# Nanobody variants against a DUF2190 domain-containing protein

The target was a DUF2190 domain-containing protein from Alphaproteobacteria.

Target sequence: MKNFIQQGVNLTVPAPANTLSGDVVIIGELHGIASINAAEGADLVFVTEGVFELPKVAAEAFEIGDPVFYDAGDKLVTSVDTEPQIGVAVTVAAADSATVHVKLT

Starting nanobody sequence: EVQLVESGGGLVQPGRSLTLSCAASGFLSERSPLGWYRQAPGKQRELVAAIHGGKKNYADSVKGRFTISRDNAKNSIYLQMNSLRPEDTALYYCARIYNEDGEVEFVWGQGTQVTVSS

Predicted starting complex, target first:
């Protein structure tokens, strides 16, 4: 295909802030997980597919198939749907548990 | 330095209702996760209800009977307990519940006793 560039699973962009490997990255309508450390302005690589263990708001519970949103201020996934959605829960997570497994969408 | 003070506990008959209140002192963000836990004699402390950003979570044993609510203007949460049963007898705690570096941490109140007995 003449117009093919790349598969789009991994993307490289200038880092919007100091970013650590494993951080959730949100840039406009893009989201994913940083695969490297990147200083602000440096090339940041992030993955847009996969299942990741992410820290969640402890007072919230998830069931398999629940939409998962991201609170960038606290760096926690949340069920609060006014935050940007980043994926879907693929495990059950109790309200007093620390993490949930999230399939990126 | 958030302090939590529960009130509203007491002795009630089965089938009756009771409202617990929890007032927070100090600064508490409107998004701060809060909840109610209870501990019956000889049991571990268990989650009853939690609230964060308008989302509410309940233990299966209380779903449909208990309602958590939050009044940000009064810096308070409430637990409306309807259709009380003897197995709801416990010391009820208000808690701030937060994830700190991958571990769940709590700030506890002193607790308020609820006893359901005929």
């Amino acid at each position: 295909m003449k117009n093919f560039i790349q598969q789009g699973v991994n993307l490289t962009v200038p880092a919007p802030a100091n970013t650590l490997s494993g951080d959730v990255v949100i840039i406009g309508e893009l989201h994913g997980i940083a695969s490297i450390n990147a200083a602000e302005g440096a090339d940041l690589v992030f993955v847009t597919e996969g299942v990741f263990e992410l820290p969640k708001v402890a007072a919230e519970a998830f069931e398999i198939g629940d939409p998962v949103f991201y609170d960038a201020g606290d760096k926690l996934v949340t069920s609060v749907d006014t935050e940007p959605q980043i994926g879907v829960a693929v495990t059950v997570a109790a309200a007093d548990s620390a993490t949930v497994h999230v399939k990126l969408t | 330095e958030v302090q939590l003070v529960e009130s509203g506990g007491g002795l009630v008959q089965p089938g009756r209702s009771l409202t617990l209140s929890c007032a927070a002192s100090g600064f508490l963000s409107e998004r701060s996760p809060l909840g109610w836990y209870r501990q019956a004699p000889g049991k571990q402390r268990e989650l009853v209800a939690a609230i964060h950003g308008g989302k509410k979570n309940y233990a299966d044993s209380v779903k449909g009977r208990f309602t958590i609510s939050r009044d940000n203007a009064k810096n308070s949460i409430y637990l409306q307990m309807n259709s009380l049963r003897p197995e709801d007898t416990a010391l009820y705690y208000c808690a701030r519940i937060y994830n700190e570096d991958g571990e769940v941490e709590f700030v506890w109140g002193q607790g308020t006793q609820v006893t359901v007995s005929s």

All the structures and binding effects that follow were computed, and none was measured.

## Serine in place of Pro33

The first mutant had serine in place of Pro33, a residue in the nanobody's CDR1 that rested against the target's Ala59. It was a better predicted binder and became the template, the design on which further replacements were made.

Serine kept the contact with Ala59, although the binder's His52 lost its hydrogen bond to the target's Glu60. A smaller, less rigid residue may have fitted more comfortably.

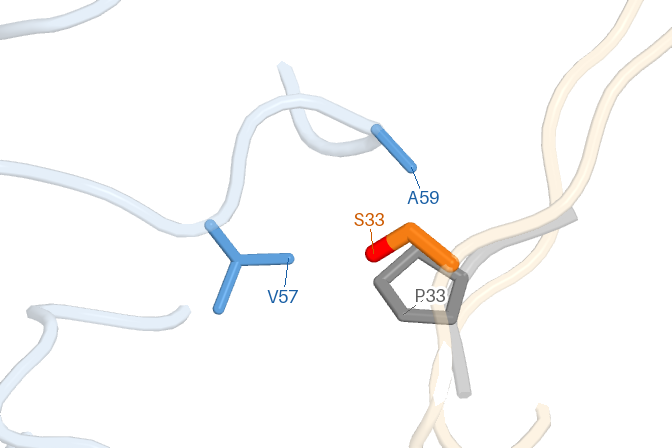
Serine (orange) in place of Pro33 (gray), with the target's Val57 and Ala59 in blue. Throughout, dashed lines are the polar contacts of just the one model drawn; some don't hold up in repeat predictions, and the text doesn't count them.

## Glycine in place of Ser33

Next came glycine in place of Ser33, removing the side chain that lay against the target's Ala59. Predicted affinity was higher, and this mutant became the template.

Gly33 only grazed Ala59, but the binder's His52 regained its hydrogen bond to the target's Glu60. Leaving room here was probably worth more than making a contact.

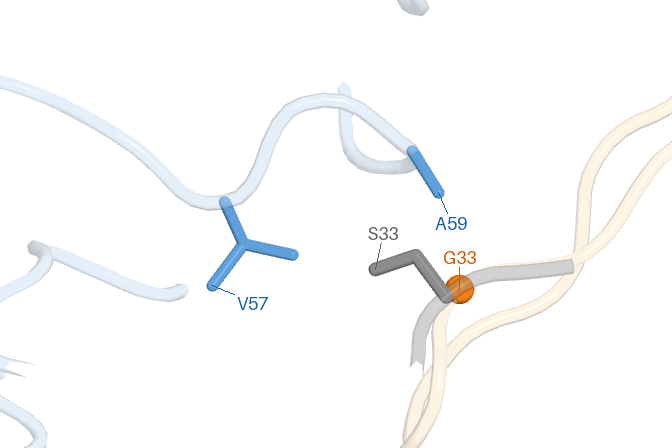
Glycine in place of Ser33, with the target's Val57 and Ala59.

## Tryptophan in place of Ile51

In CDR2, tryptophan went in place of Ile51, which only brushed the target's Ala59. The replacement was predicted to be neutral and was not kept.

Tryptophan was just as marginal to the interface, so its bulk apparently added little. Elsewhere, the binder's Arg31 and Lys55 lost contacts with the target's Glu83 and Ser79, respectively, at no evident cost.

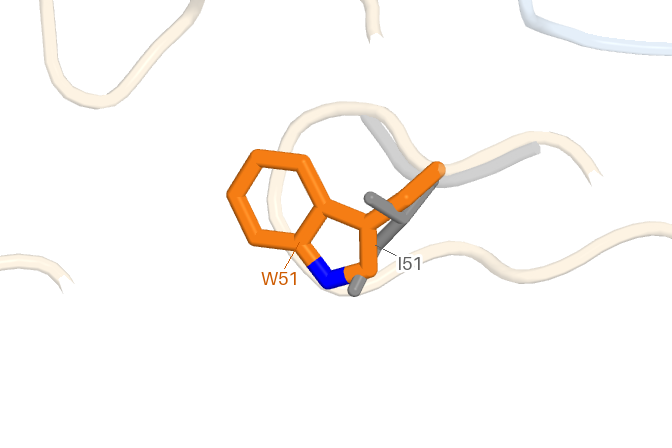
Tryptophan in place of Ile51, with no target residue near enough to be drawn.

## Tryptophan in place of Arg31, aspartate in place of Ala50

This mutant combined tryptophan in place of Arg31 in CDR1 with aspartate in place of Ala50 in CDR2. The arginine had formed salt bridges with the target's Asp71 and Glu83, and the alanine had sat against its Ala59. The mutant ranked far worse.

It could not be placed reliably on the target. Removing a positive charge from an acidic patch and pushing a carboxylate against a methyl group were both plausible costs, but their effects could not be separated.

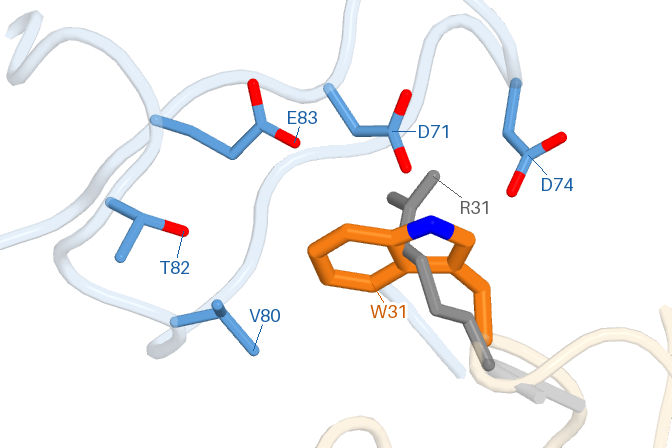
Tryptophan in place of Arg31, laid onto the template's pose, with target residues including Asp71, Asp74 and Glu83.

## Tyrosine in place of Gly53, arginine in place of Ile97

Tyrosine in place of Gly53 in CDR2 came with arginine in place of Ile97 in CDR3. The glycine had scarcely reached the target's Val80, while the isoleucine had pressed against its Ala58 and Asp96. The pair was predicted to weaken binding greatly.

No dependable model of the complex emerged. A long, charged arginine may have been unsuited to the space beside Ala58, though the tyrosine could also have been responsible.

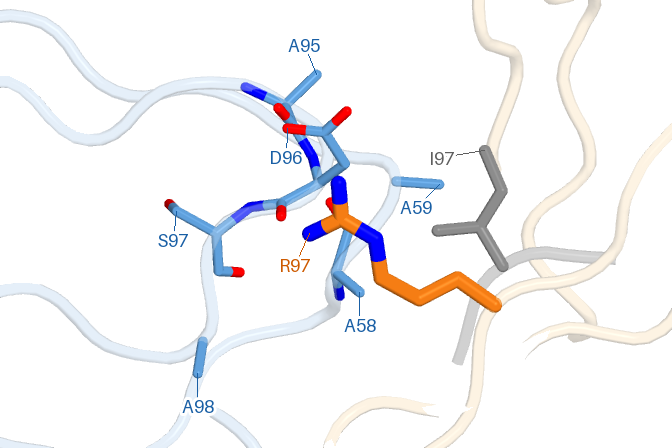
Arginine in place of Ile97, superimposed on the template's pose, with target residues including Ala58 and Asp96.

## Aspartate in place of Glu30

Aspartate in place of Glu30 shortened a CDR1 side chain that had no lasting contact with the target. Predicted affinity was about the same, and the template stayed as it was.

Aspartate found no steady partner either. Keeping the charge at a position outside the interface presumably changed little for the target.

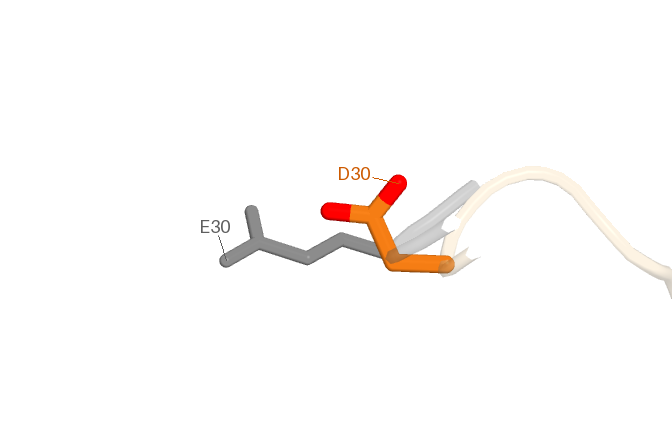
Aspartate in place of Glu30, with no target residue close enough to show.

## Valine in place of Gly33, asparagine in place of Gly102

Here valine went in place of Gly33 in CDR1, and asparagine in place of Gly102 in CDR3. The glycines had lightly touched the target's Ala59 and Ala98, respectively. This was a much poorer predicted binder.

Both new residues made only glancing contacts. Meanwhile, the binder's Ala50 came away from the target's Ala59, and the target's Asp96 lost a hydrogen bond from the binder's Tyr37 and packing from its Val104. Branched valine may have wedged the surfaces apart, in keeping with the earlier preference for glycine, but the asparagine could not be ruled out.

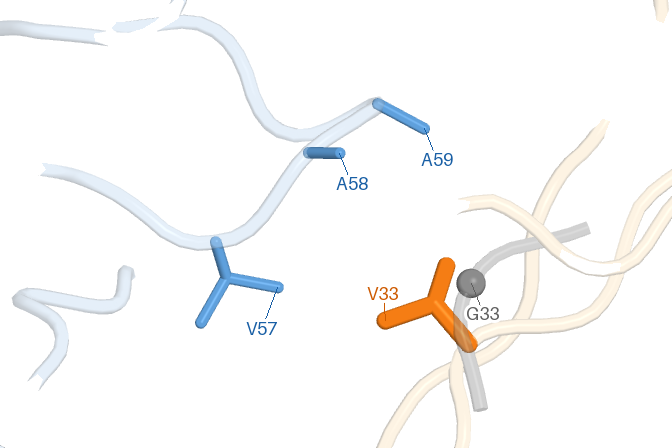
Valine in place of Gly33, with the target's Val57, Ala58 and Ala59.

## Tyrosine in place of His52, tryptophan in place of Tyr98

The next mutant carried tyrosine in place of His52 in CDR2 and tryptophan in place of Tyr98 in CDR3. His52 had lain against the target's Val57 and Glu60, hydrogen bonding to the latter, while Tyr98 had skimmed its Ala58. The mutant ranked about the same, and neither replacement was kept.

Tyr52 retained the packing and reached the target's Val80, but lacked the hydrogen bond. Trp98 remained peripheral, and the binder's Ile97 lost its packing against Ala58. Gains and losses may have cancelled.

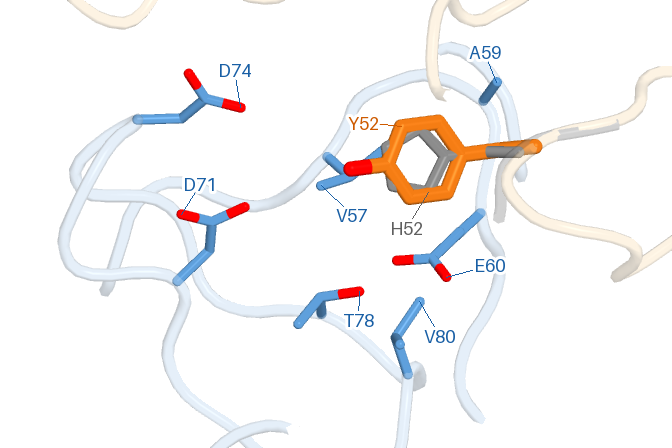
Tyrosine in place of His52, with target residues including Val57, Glu60 and Val80.

## Asparagine in place of Ile97

Asparagine in place of Ile97 put an amide where a hydrocarbon side chain had met the target's Ala58 and Asp96. Predicted affinity was lower.

The nanobody shifted. Asn97 hydrogen bonded to the target's backbone at Lys56 and Ala58 and lay against Val57 and Ala58. Other contacts appeared too, but the binder's Arg31, Tyr37 and Ala50 lost their respective interactions with the target's Asp71, Asp96 and Ala59. The new hydrogen bonds apparently did not repay the loss of the original fit.

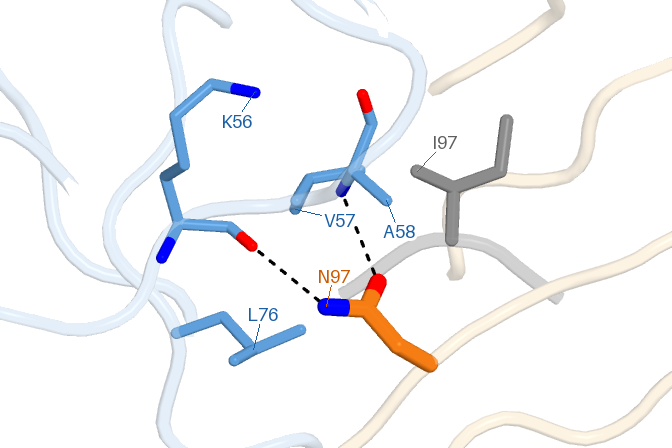
Asparagine in place of Ile97, with the template laid onto the new pose beside the target's Lys56, Val57, Ala58 and Leu76.

## Phenylalanine in place of Asn99

Further along CDR3, phenylalanine went in place of Asn99. The asparagine had hydrogen bonded to the target's backbone at Lys56 and Ala98 and leaned on its Leu76. The replacement was predicted to be strongly deleterious.

The ring made contact with the target's Pro55, Leu76 and Ala98, but both hydrogen bonds were gone. Nonpolar surface was probably a poor substitute for an amide that satisfied polar backbone groups.

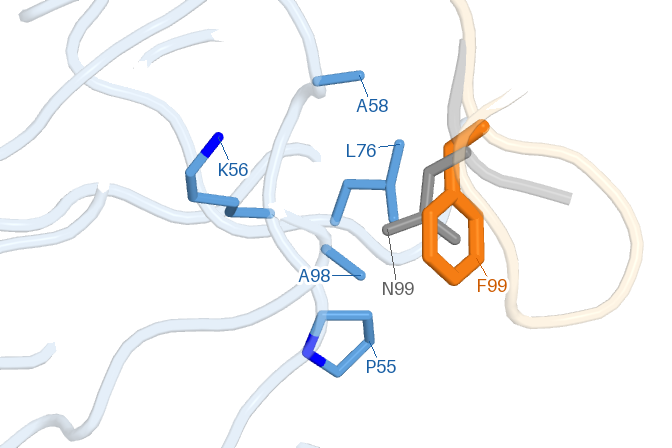
Phenylalanine in place of Asn99, with target residues including Pro55, Leu76 and Ala98.

## Isoleucine in place of Asn99

Isoleucine in place of Asn99 exchanged the same link to the target's Lys56 and Ala98 for a branched hydrocarbon. This mutant ranked worse than the template.

Ile99 settled against the target's Ala58 and Ala98, without the hydrogen bonds or the Leu76 contact. Being smaller than phenylalanine may have softened the penalty, but its side chain likewise offered the backbone no polar partner.

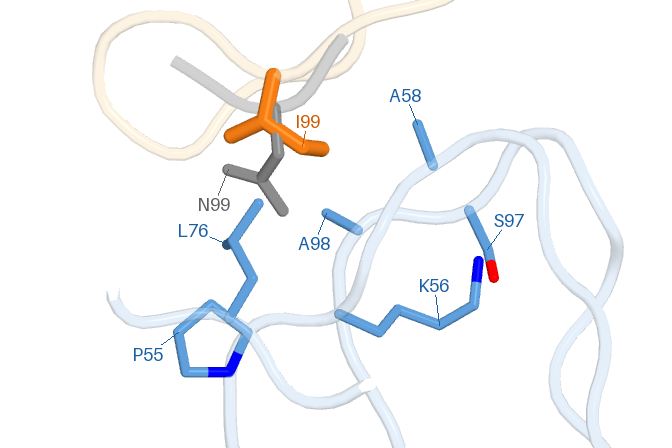
Isoleucine in place of Asn99, with target residues including Lys56, Ala58 and Ala98.

## Tyrosine in place of Arg31, threonine in place of Val104

Tyrosine in place of Arg31 was paired with threonine in place of Val104 in CDR3. The arginine had bridged to the target's Asp71 and Glu83, and the valine had nestled among its Ala58, Asp96, Ser97 and Ala98. Predicted affinity was far lower.

Tyr31 made no stable contact. Thr104 kept Ala58 and hydrogen bonded to the backbone of Asp96, but gave up the remaining packing. The cost could have come from lost salt bridges, a looser nonpolar fit or both.

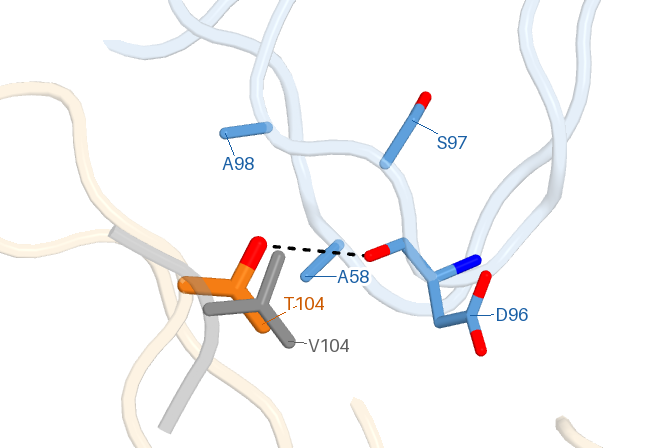
Threonine in place of Val104, with the target's Ala58, Asp96, Ser97 and Ala98.

## Phenylalanine in place of Ile97

Phenylalanine in place of Ile97 kept a hydrophobic residue at the position that touched the target's Ala58 and Asp96. The result was a far poorer predicted binder.

Its position on the target was too uncertain for contacts to be read. Taken with the asparagine mutant, this suggested that the site needed isoleucine's size and shape as well as its nonpolar character.

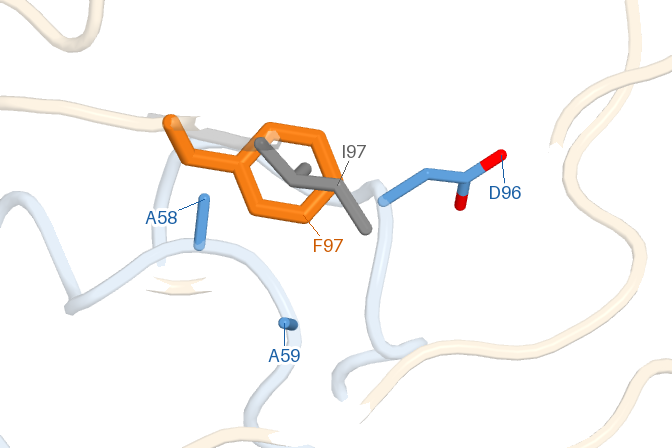
Phenylalanine in place of Ile97, with the target's Ala58, Ala59 and Asp96.

## Serine in place of Asn99

Serine in place of Asn99 offered a shorter polar side chain where the amide had bonded to the target's backbone at Lys56 and Ala98. It was predicted to weaken binding sharply.

Ser99 instead hydrogen bonded to the target's backbone at Asp74 and Lys75, and touched Pro55 and Leu76. The binder's Ala50 and Asn57 both lost their hold on the target's Ala59. As with the other replacements here, the likely cause was the loss of asparagine's particular hydrogen bonds, which polarity alone did not restore.

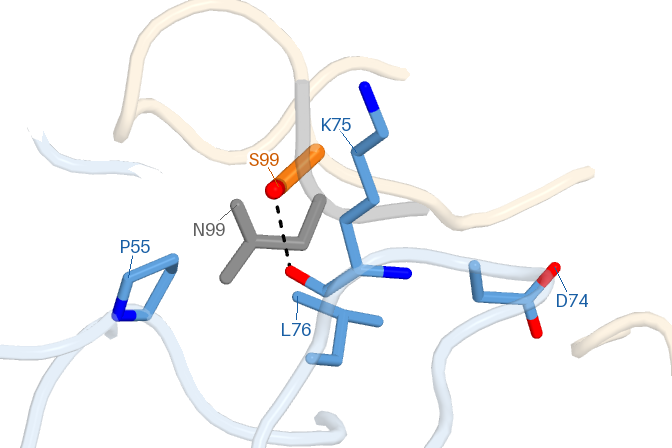
Serine in place of Asn99, with the template laid onto the new pose beside the target's Pro55, Asp74, Lys75 and Leu76.

## Proline in place of Phe106

Near the end of CDR3, proline went in place of Phe106, which had only faint contact with the target's Asp96. The mutant ranked far worse.

There was no trustworthy pose, so contacts could not explain the result. Proline restricts the backbone and lacks an amide hydrogen, and it may have distorted the loop.

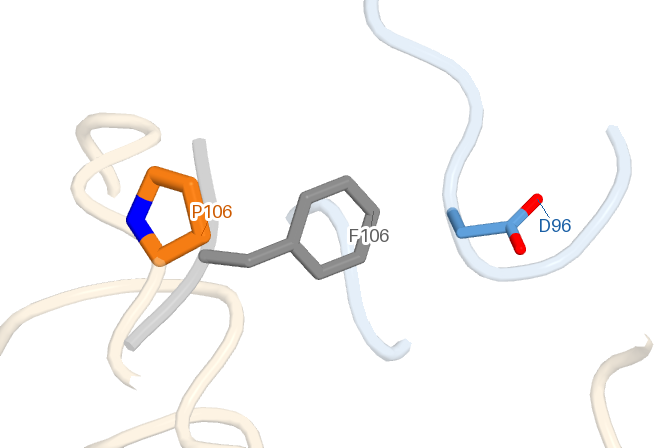
Proline in place of Phe106, laid onto the template's pose, with the target's Asp96.

## Arginine in place of Gly53, tyrosine in place of Phe106

Arginine in place of Gly53 came together with tyrosine in place of Phe106. The old residues had just grazed the target's Val80 and Asp96, respectively. The pair was predicted to strengthen binding greatly, and the mutant became the template.

Arg53 formed salt bridges with the target's Asp71 and Glu83 and lay along Val80. Tyr106 rested on Asp96 and hydrogen bonded to it. The binder's Arg31 gave up Glu83, and its Lys55 left the target's Ser79. Both replacements supplied partners for carboxylates, which probably explained the gain, although neither was tested alone.

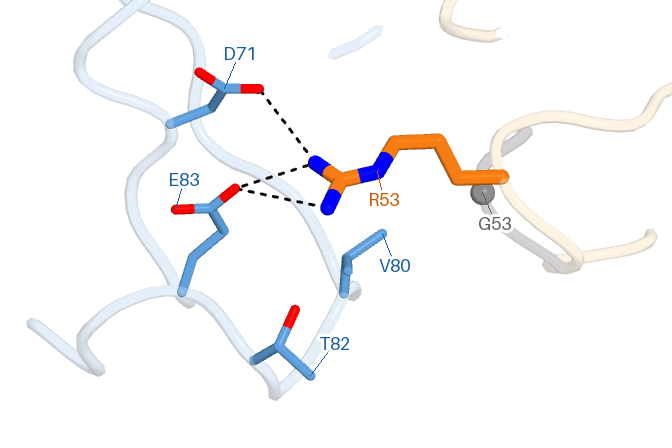
Arginine in place of Gly53, with the target's Asp71, Val80, Thr82 and Glu83.

## Glycine, arginine and tyrosine in place of Pro33, Gly53 and Phe106

That last mutant was the best overall. Carrying Gly33, Arg53 and Tyr106, it ranked far better than the starting nanobody, and its interface was predicted with confidence.

Final sequence: EVQLVESGGGLVQPGRSLTLSCAASGFLSERSGLGWYRQAPGKQRELVAAIHRGKKNYADSVKGRFTISRDNAKNSIYLQMNSLRPEDTALYYCARIYNEDGEVEYVWGQGTQVTVSS

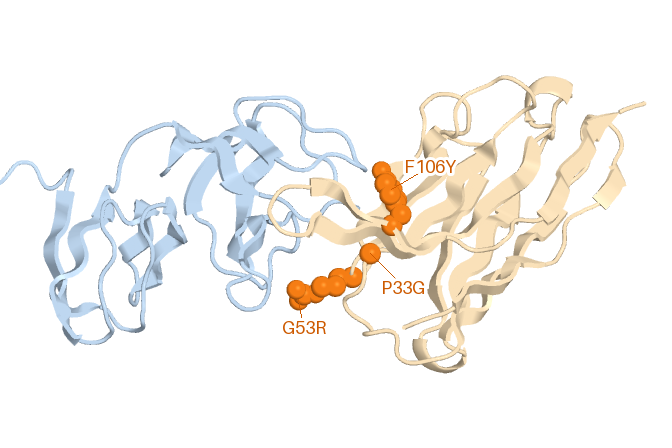
The whole final complex, with the target pale blue, the binder pale orange and the replacements at positions 33, 53 and 106 as orange spheres.

So what did this target want? The predictions favored a close fit around its loop from Val57 to Glu60, with glycine at binder position 33 and isoleucine at 97. Ala50 and Val104 added compact nonpolar contacts, though each was changed only alongside another residue. The binder's His52 and Asn57 hydrogen bonded to that loop, and its Asn99, linking the target's backbone at Lys56 and Ala98, outranked every alternative tried.

Around this center, the predictions favored partners for the target's acidic side chains. The binder's Arg31 and Arg53 faced the patch of Asp71, Asp74 and Glu83, while its Tyr106 and framework Tyr37 hydrogen bonded to Asp96.

They argued against an aromatic ring or an amide at binder position 97, giving up asparagine at 99, and proline at 106. Less certainly, because these came in pairs, they disfavored aromatics at 31, valine at 33, aspartate at 50, arginine at 97 and threonine at 104.